# Reading mutations at the interface of a minibinder and UPF0102 protein KDB20_11150

A lone tyrosine marks one end of this site on UPF0102 protein KDB20_11150, from a Microthrixaceae bacterium. It sits on a helix dotted with arginines and nonpolar residues, beside loops and strands. The binder was a 63-residue minibinder. All structures and outcomes here came from computational prediction, and real binding may differ.

Target sequence: MSTQRSTIGRDGETVAANWYLRAGYEIEARNWHCREGELDIVAHRIDERGVACVVVCEVKTRSSARFGSAAEAVTRSKQYKIRAATVRYLAQRDGGPCSIRFDVAVVDRSPHGYGVRVIEGAF

Starting binder: MSEEEKEEENKYAESVLRILKKLGKSFPKETLKDILEDVKRRPGVDPKLLKEIEEYIKKILSQ

The two are predicted to dock like this:
Amino acid sequence: MSTQRSTIGRDGETVAANWYLRAGYEIEARNWHCREGELDIVAHRIDERGVACVVVCEVKTRSSARFGSAAEAVTRSKQYKIRAATVRYLAQRDGGPCSIRFDVAVVDRSPHGYGVRVIEGAF
Amino acid sequence: MSEEEKEEENKYAESVLRILKKLGKSFPKETLKDILEDVKRRPGVDPKLLKEIEEYIKKILSQ
């Protein structure tokens, strides 16, 4: 039997990943690890001009009702870890020119299922 | 600070420089500034390597 928190966290990342798929992104990686940290979701999309946008998304899954922007923020320490891990990821990524964007996906469980709100370019 | 810790910090900084040469124009201006600030905060990074990173970012920002 898996823990309920582990299942909720995995479900939240899947909800966020599906949001990107619906928005026309392709998922490149999930839970990518290196010494500096972890990248929850890495996705990309090609815009109308043919320019790739690579998005690194931190997923914040909430299993209880909490209010306030502090609960949704990525700490400065976490931001540095994500940026550092992104540099490592990009160093081994086989791809052409792209723009880089850092998002936060806030996933909330409700009686009606999961809700997701994506803050594009959050940091 | 151990020699291993210094080596790892410099491996990261070298990766930064390599990524800037490959993809530097692809980063938003604010992201380039944040990358530089991050590298500057890391203890043990070779001052010459840090200067190369800073000069490369300035070159990109001037275009």

At the start, the binder's first helix laid Y12 against target A84 and V87, and I19 against V87, L90 and A91. Binder S26 hydrogen-bonded to the backbone of target C98 and I100, while D34, on the second helix, formed a salt bridge with target R83. Each mutant was compared with the best design up to that point, called the parent. Mutated positions always belong to the binder.

## 1. E to M at position 8, R to K at position 41

E8, on the first helix, formed a salt bridge with target R35. R41, on the second, rested against target Y80, near the like charge of R76. Changing them to M and K was expected to reduce affinity, so the starting design stayed.

The mutant could not be placed on the target with confidence. Losing the ion pair or the broad arginine head may have mattered, but the two effects could not be separated.

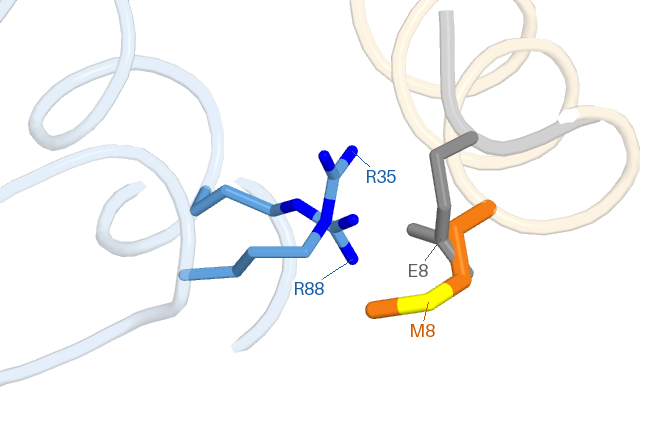
E to M at position 8 near target R35 and R88, with the old side chain gray, the new one orange and target residues blue. These views use one predicted model apiece and draw its polar contacts as dashes; the description keeps to bonds found in a majority of the models.

## 2. T to Y at position 31

T31, on the second helix, only grazed target F102. Tyrosine here was predicted to be advantageous, and this mutant became the parent.

Y31 lay against target R83, I100 and F102 and hydrogen-bonded to the R83 backbone. Elsewhere, binder K22 gained a hydrogen bond to the backbone of target G95, and L23 met P97 and C98. The ring probably filled a space between the target's helix and strand that threonine was too short to span.

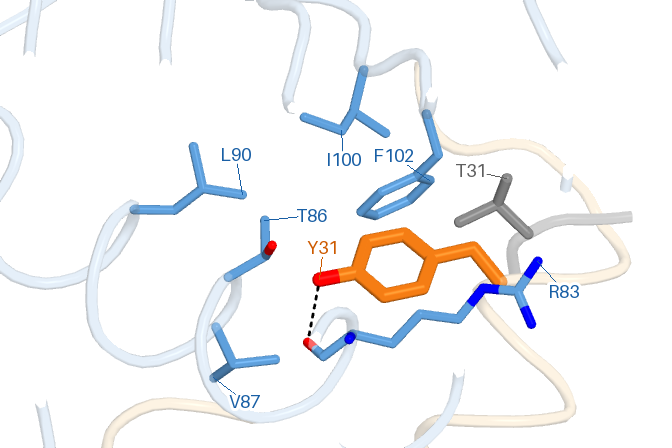
T to Y at position 31, with target R83, T86, V87, L90, I100 and F102.

## 3. E to N at position 8, S to E at position 26

In the new parent, E8 paired with target R88, while S26, at the end of the first helix, lightly touched target C98, S99 and I100. The move to N8 and E26 was predicted to be very damaging and was discarded.

No reliable complex emerged. Asparagine cannot form a salt bridge, and glutamate may have been too long and charged to sit beside the target backbone. Either could have been responsible.

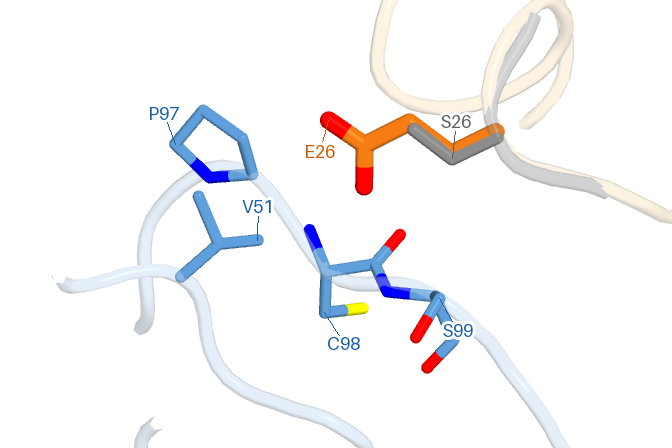
S to E at position 26, overlaid on the parent's pose, with target V51, P97, C98 and S99.

## 4. E to L at position 9

E9, on the first helix, formed a salt bridge with target R35. With leucine in its place, affinity was expected to fall sharply, and the parent was retained.

The binding mode became uncertain. This parent may have relied on the acidic residue to steady its first helix beside the arginine, which leucine could not do.

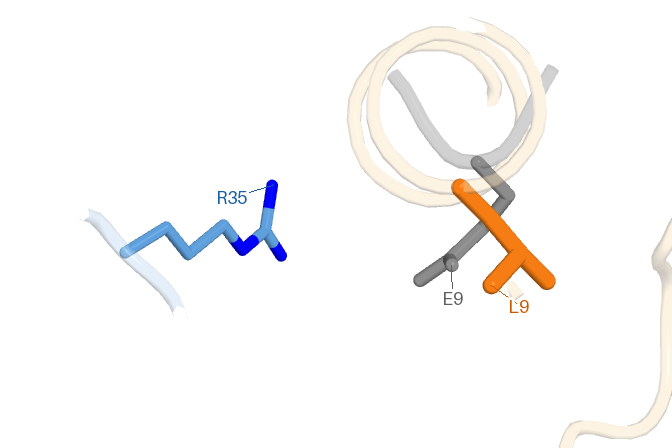
E to L at position 9, with target R35.

## 5. F to L at position 27

F27, in the loop between the binder's helices, sat against target L90 and I100. Leucine was expected to enhance affinity and was carried forward.

L27 itself only brushed those residues. However, binder Y31 added a hydrogen bond to the backbone of target V87, and R18 reached target A91. Perhaps the smaller side chain gave the neighboring tyrosine room to settle, so that less contact at one position bought a better fit overall.

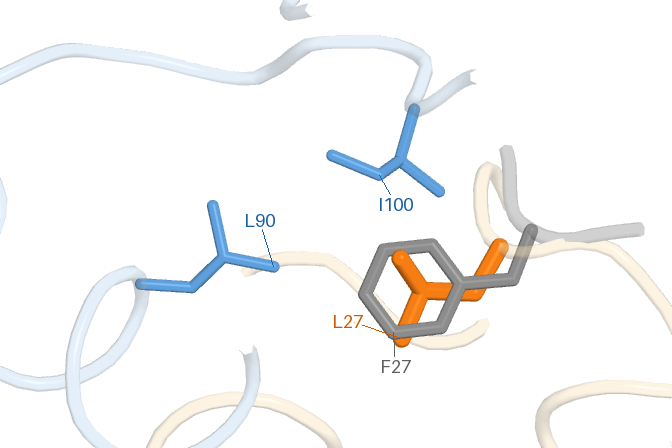
F to L at position 27, with target L90 and I100.

## 6. I to Y at position 35

I35, on the second helix, contacted target V87. The prediction for tyrosine was strongly damaging, so isoleucine stayed.

Y35 still touched V87, but binder L23 lost target L90, P28 lost I100, and Y31 lost its hydrogen bond to the R83 backbone. The ring was probably too large for this spot and pushed the surrounding interface out of position.

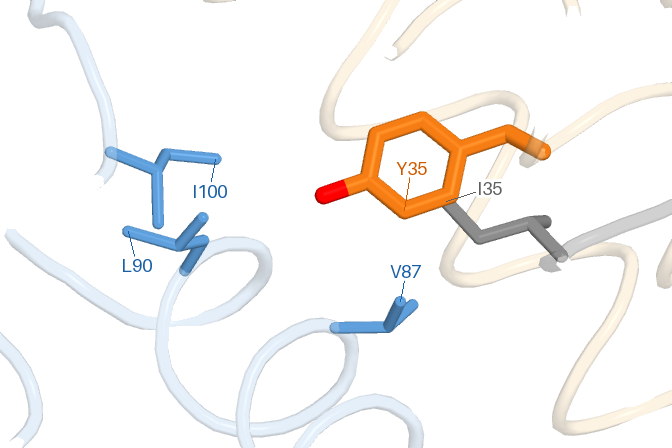
I to Y at position 35, with target V87, L90 and I100.

## 7. D to I at position 38

D38, further along the second helix, made only glancing contact with target A84. Isoleucine was predicted to be advantageous, giving a new parent.

I38 nestled against target Y80, R83 and A84, and binder Y12 gained a hydrogen bond to the A84 backbone. A nonpolar side chain likely suited the ring, arginine stem and methyl group here better than a carboxylate did. The gain came even though binder E9 lost its salt bridge with target R35, so that pair was evidently dispensable in this background.

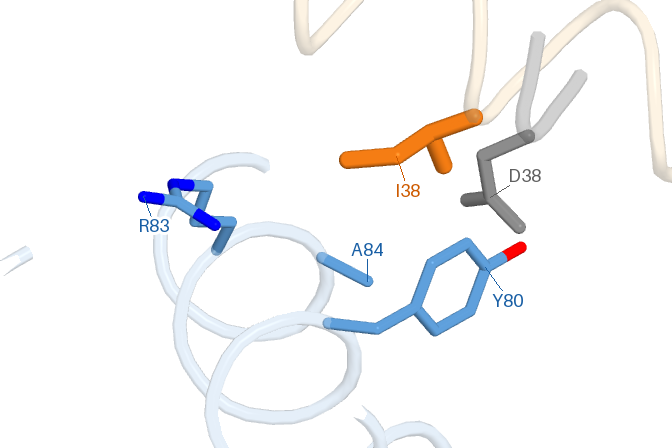
D to I at position 38, with target Y80, R83 and A84.

## 8. I to P at position 38

The newly installed I38 covered target Y80, R83 and A84. Replacing it with proline was expected to reduce affinity, and the mutation was dropped.

P38 had no consistent partner on the target. Binder Y12 and S26 also lost their hydrogen bonds to the backbone of target A84 and C98, although E9 regained R35. Proline presumably left the nonpolar patch uncovered and, lacking a backbone NH, may have distorted the helix.

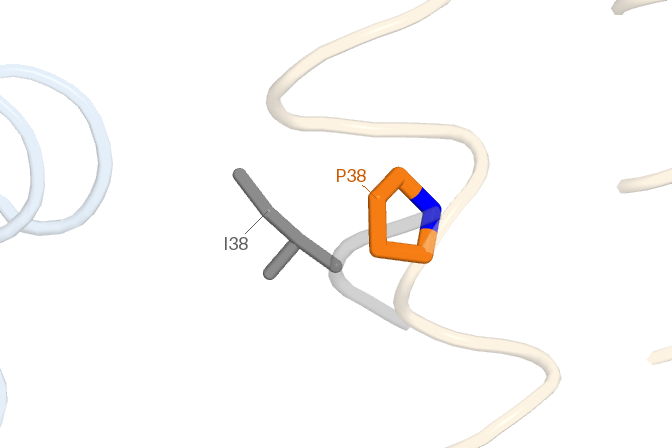
I to P at position 38, with the parent overlaid on the new pose and no target residue near enough to be drawn.

## 9. L to S at position 23, S to T at position 26

Near the end of the first helix, L23 lay against target L90, P97 and C98. S26 touched P97 and C98 and hydrogen-bonded to the C98 backbone. Together, S23 and T26 were expected to enhance affinity, and both entered the parent.

Both hydroxyl-bearing residues now hydrogen-bonded to the backbone of target C98, and T26 also reached V51. Binder K22 met target G96, and L27 met S99. Small polar side chains plausibly suited this exposed backbone, though neither mutation could be credited alone.

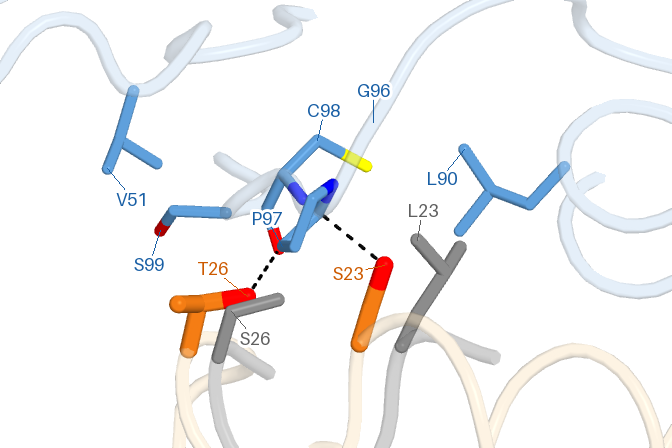
S to T at position 26 and L to S at position 23, with target V51, L90, G96, P97, C98 and S99.

## 10. I to D at position 35

I35 still rested on target V87. Aspartate was predicted to be severely damaging and was not kept.

The prediction gave no trustworthy placement for the binder. Burying a charge against a valine is costly, and that was a likely cause. Taken with the tyrosine mutant, this suggested that position 35 needed both nonpolar character and moderate size.

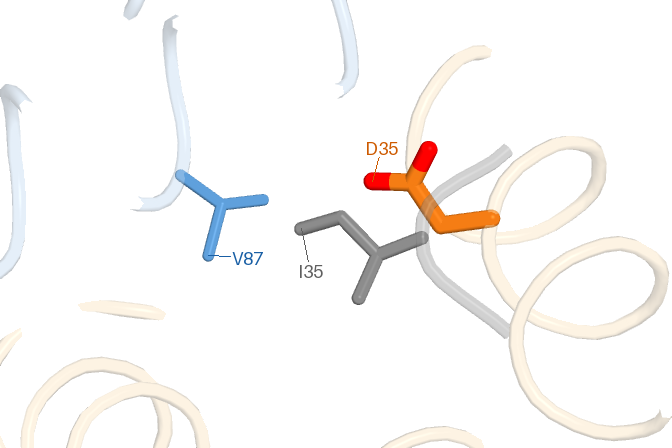
I to D at position 35, overlaid on the parent's pose, with target V87.

## 11. D to S at position 34

D34 leaned on target R83 and formed a salt bridge with it. Serine was predicted to be tolerated, with no clear gain, so the parent stood.

S34 made only faint contact with R83, while binder E8 picked up a salt bridge with target R88. The original pair may have contributed little, as is common for charges exposed to water, or the new one may have compensated.

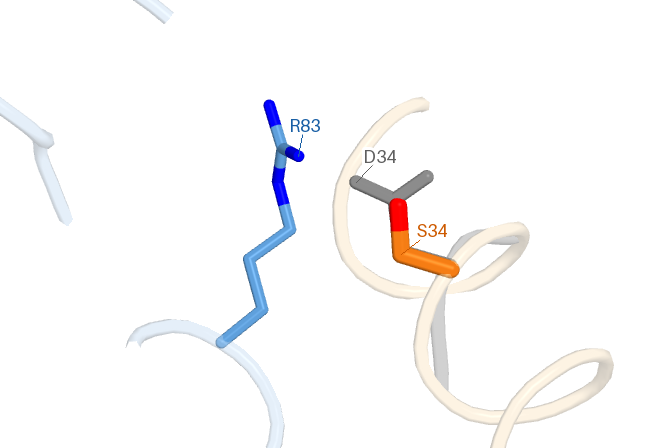
D to S at position 34, with target R83.

## 12. T to S at position 26, Y to T at position 31

T26 touched target V51 and hydrogen-bonded to the C98 backbone. Y31 contacted target R83, T86, I100 and F102, with hydrogen bonds to the backbone of R83 and V87. Returning both to their starting residues was expected to reduce affinity greatly, and the parent was unchanged.

S26 now rested on S99. T31 touched R83 and F102 and hydrogen-bonded to R83, but no longer reached T86, V87 or I100. Losing the ring probably explained much of the drop, given the second mutant, although position 26 may have contributed.

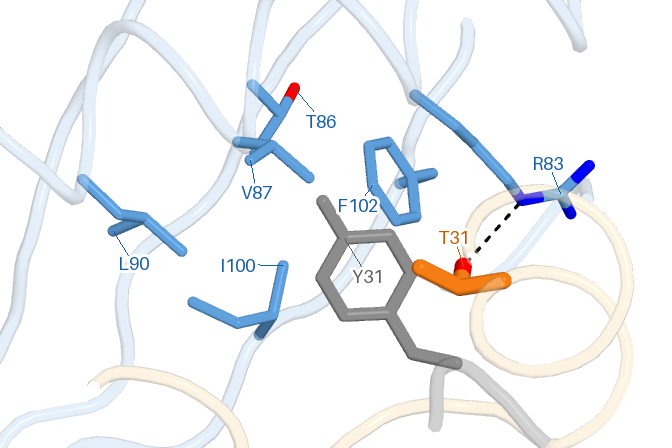
Y to T at position 31, with target R83, T86, V87, L90, I100 and F102.

## 13. R to G at position 42

R42, in the loop after the second helix, formed a salt bridge with target E36 while lying near the like charge of R88. Glycine here was predicted to be highly damaging and was rejected.

G42 made no lasting target contact, and binder Y12 lost both its contact with E36 and its hydrogen bond to the A84 backbone. The missing salt bridge was one possible cause. Another was that glycine loosened the loop and unsettled the region around Y12.

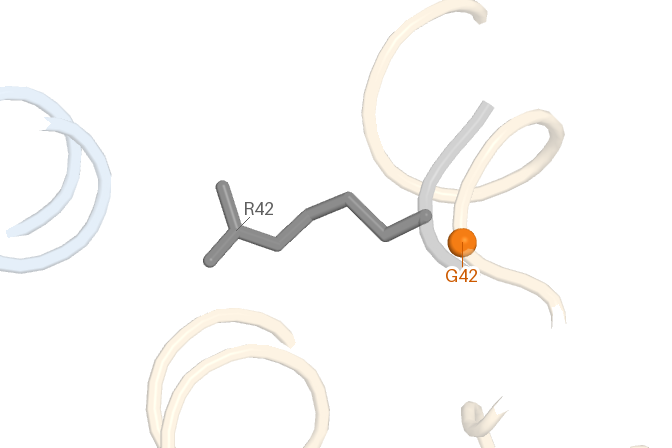
R to G at position 42, with the parent overlaid on the new pose and no target residue within drawing distance.

## 14. R to I at position 18

R18, on the first helix, just skimmed target A91. Isoleucine was expected to leave affinity about the same and was not adopted.

I18 made fuller contact with A91, and binder E8 switched its salt bridge from target R35 to R88. Covering an alanine at the rim probably buried too little surface to matter.

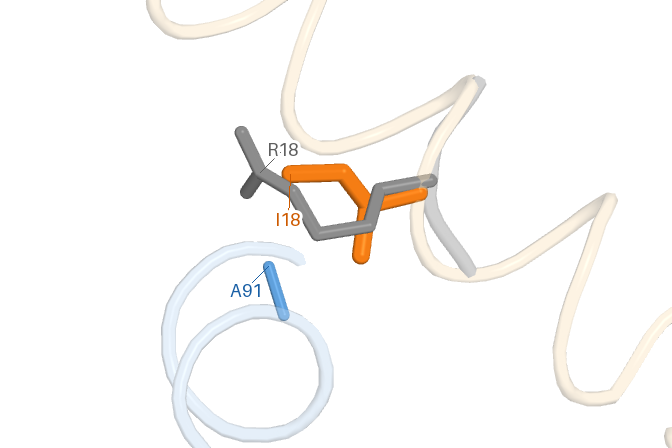
R to I at position 18, with target A91.

## 15. R to L at position 42

The parent's R42 paired with target E36, close to R88. Leucine was predicted to be tolerated but offered no advantage, so arginine remained.

L42 had no regular target contact. Binder E8 moved from target R35 to R88, and E9 paired with R35. Since leucine also gave up the E36 salt bridge, the glycine result more likely reflected flexibility or the absence of a side chain than the lost charge.

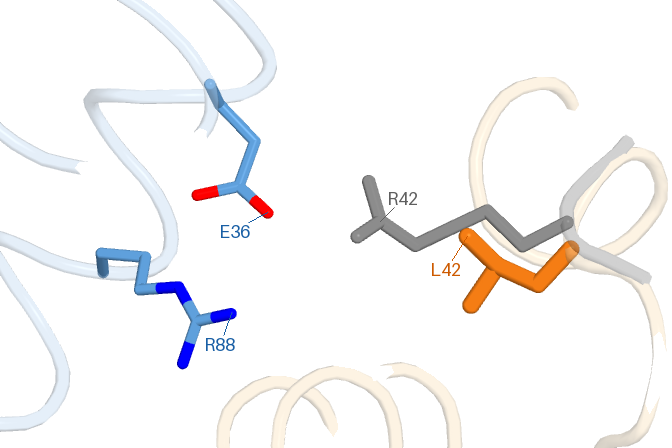
R to L at position 42, with target E36 and R88.

## 16. R to M at position 18

R18 again began in slight contact with target A91. No real change in affinity was expected from methionine, and the parent was kept.

M18 settled against A91 without other contacts shifting. A flexible nonpolar chain seemed to add as little here as a branched one.

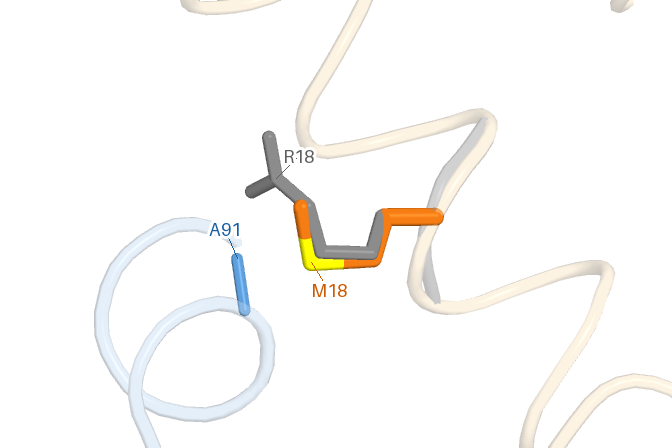
R to M at position 18, with target A91.

## 17. R to Y at position 18

Here tyrosine replaced R18 and its marginal contact with target A91. The mutation was predicted to be tolerated, without displacing the parent.

Y18 lay against A91, while binder S23 lost its packing against target C98. With charged, aliphatic and aromatic residues faring alike, position 18 appeared to be peripheral.

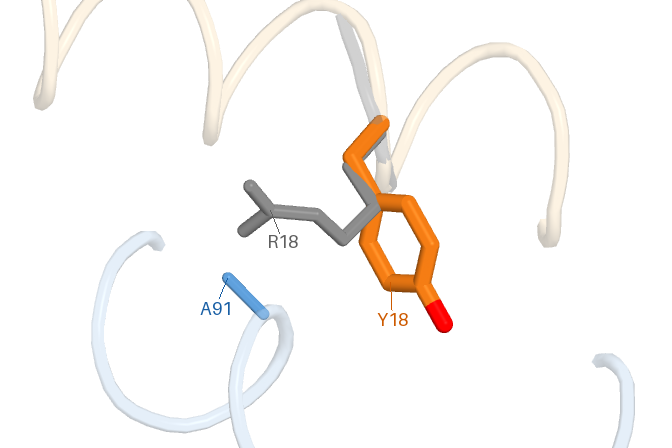
R to Y at position 18, with target A91.

## 18. S to Y at position 23, Y to F at position 31

S23 touched target C98 and hydrogen-bonded to its backbone. Y31 lay between the target's helix and strand, bonded to the backbone of R83 and V87. A large loss of affinity was expected for Y23 with F31, so neither was kept.

Y23 spread over target L90, G96, P97 and C98 and hydrogen-bonded to the L90 backbone. F31 touched R83, T86, L90 and F102, but the tyrosine's hydrogen bonds were gone. Binder K22 also lost target G96, and L27 lost S99 and I100. Crowding at position 23, the missing hydroxyl at 31, or both could have been to blame.

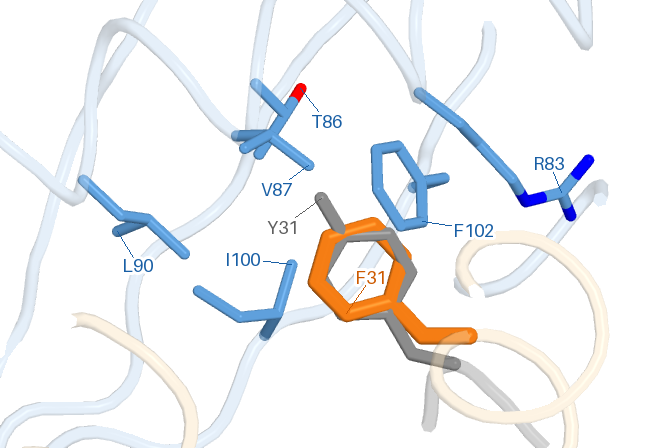
Y to F at position 31, with target R83, T86, V87, L90, I100 and F102.

## 19. E to Y at position 8, R to V at position 41

E8 formed a salt bridge with target R35, and R41 lay against target Y80. The combination of Y8 and V41 was predicted to be tolerated, and the parent stayed in place.

Y8 contacted target R35 and E36 and hydrogen-bonded to E36 and R88, whereas V41 hardly reached Y80. Gains at one position may have offset losses at the other. In this background, at least, neither charge was essential.

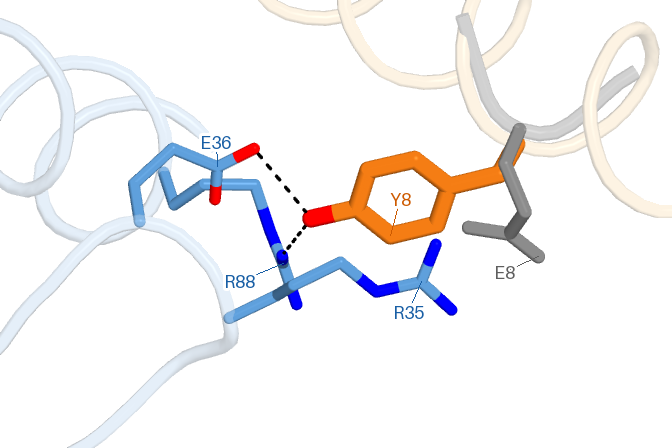
E to Y at position 8, with target R35, E36 and R88.

## The best design and what the target wants

The best design was the ninth mutant, which had a confidently modelled interface and was predicted to be far better than the start. It carried L to S at position 23, S to T at 26, F to L at 27, T to Y at 31 and D to I at 38.

Final binder: MSEEEKEEENKYAESVLRILKKSGKTLPKEYLKDILEIVKRRPGVDPKLLKEIEEYIKKILSQ

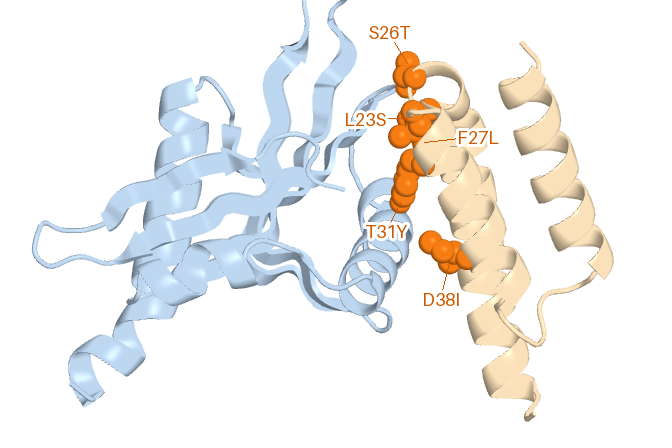
The final complex, with the target pale blue, the binder pale orange and side chains that differ from the start shown as orange spheres.

The predictions favored a tyrosine at binder position 31, reaching target I100 and F102 while hydrogen-bonding to the helix backbone, with leucine rather than phenylalanine nearby at 27. They favored medium-sized nonpolar residues along the target helix: isoleucine at 35 against V87, and at 38 against Y80, R83 and A84. Binder Y12 and I19 also covered this helix, but were never mutated. Beside the backbone of target C98, the preferred pairing was small and polar, with serine at 23 and threonine at 26.

Position 18 was permissive, and the salt bridges from 34 and 42 could each be given up, although removing acidic residues at 8 or 9 went badly in early parents, at 8 alongside other mutations. The predictions argued against a ring or a charge at 35, proline at 38, glycine at 42, and combinations that removed the tyrosine at 31.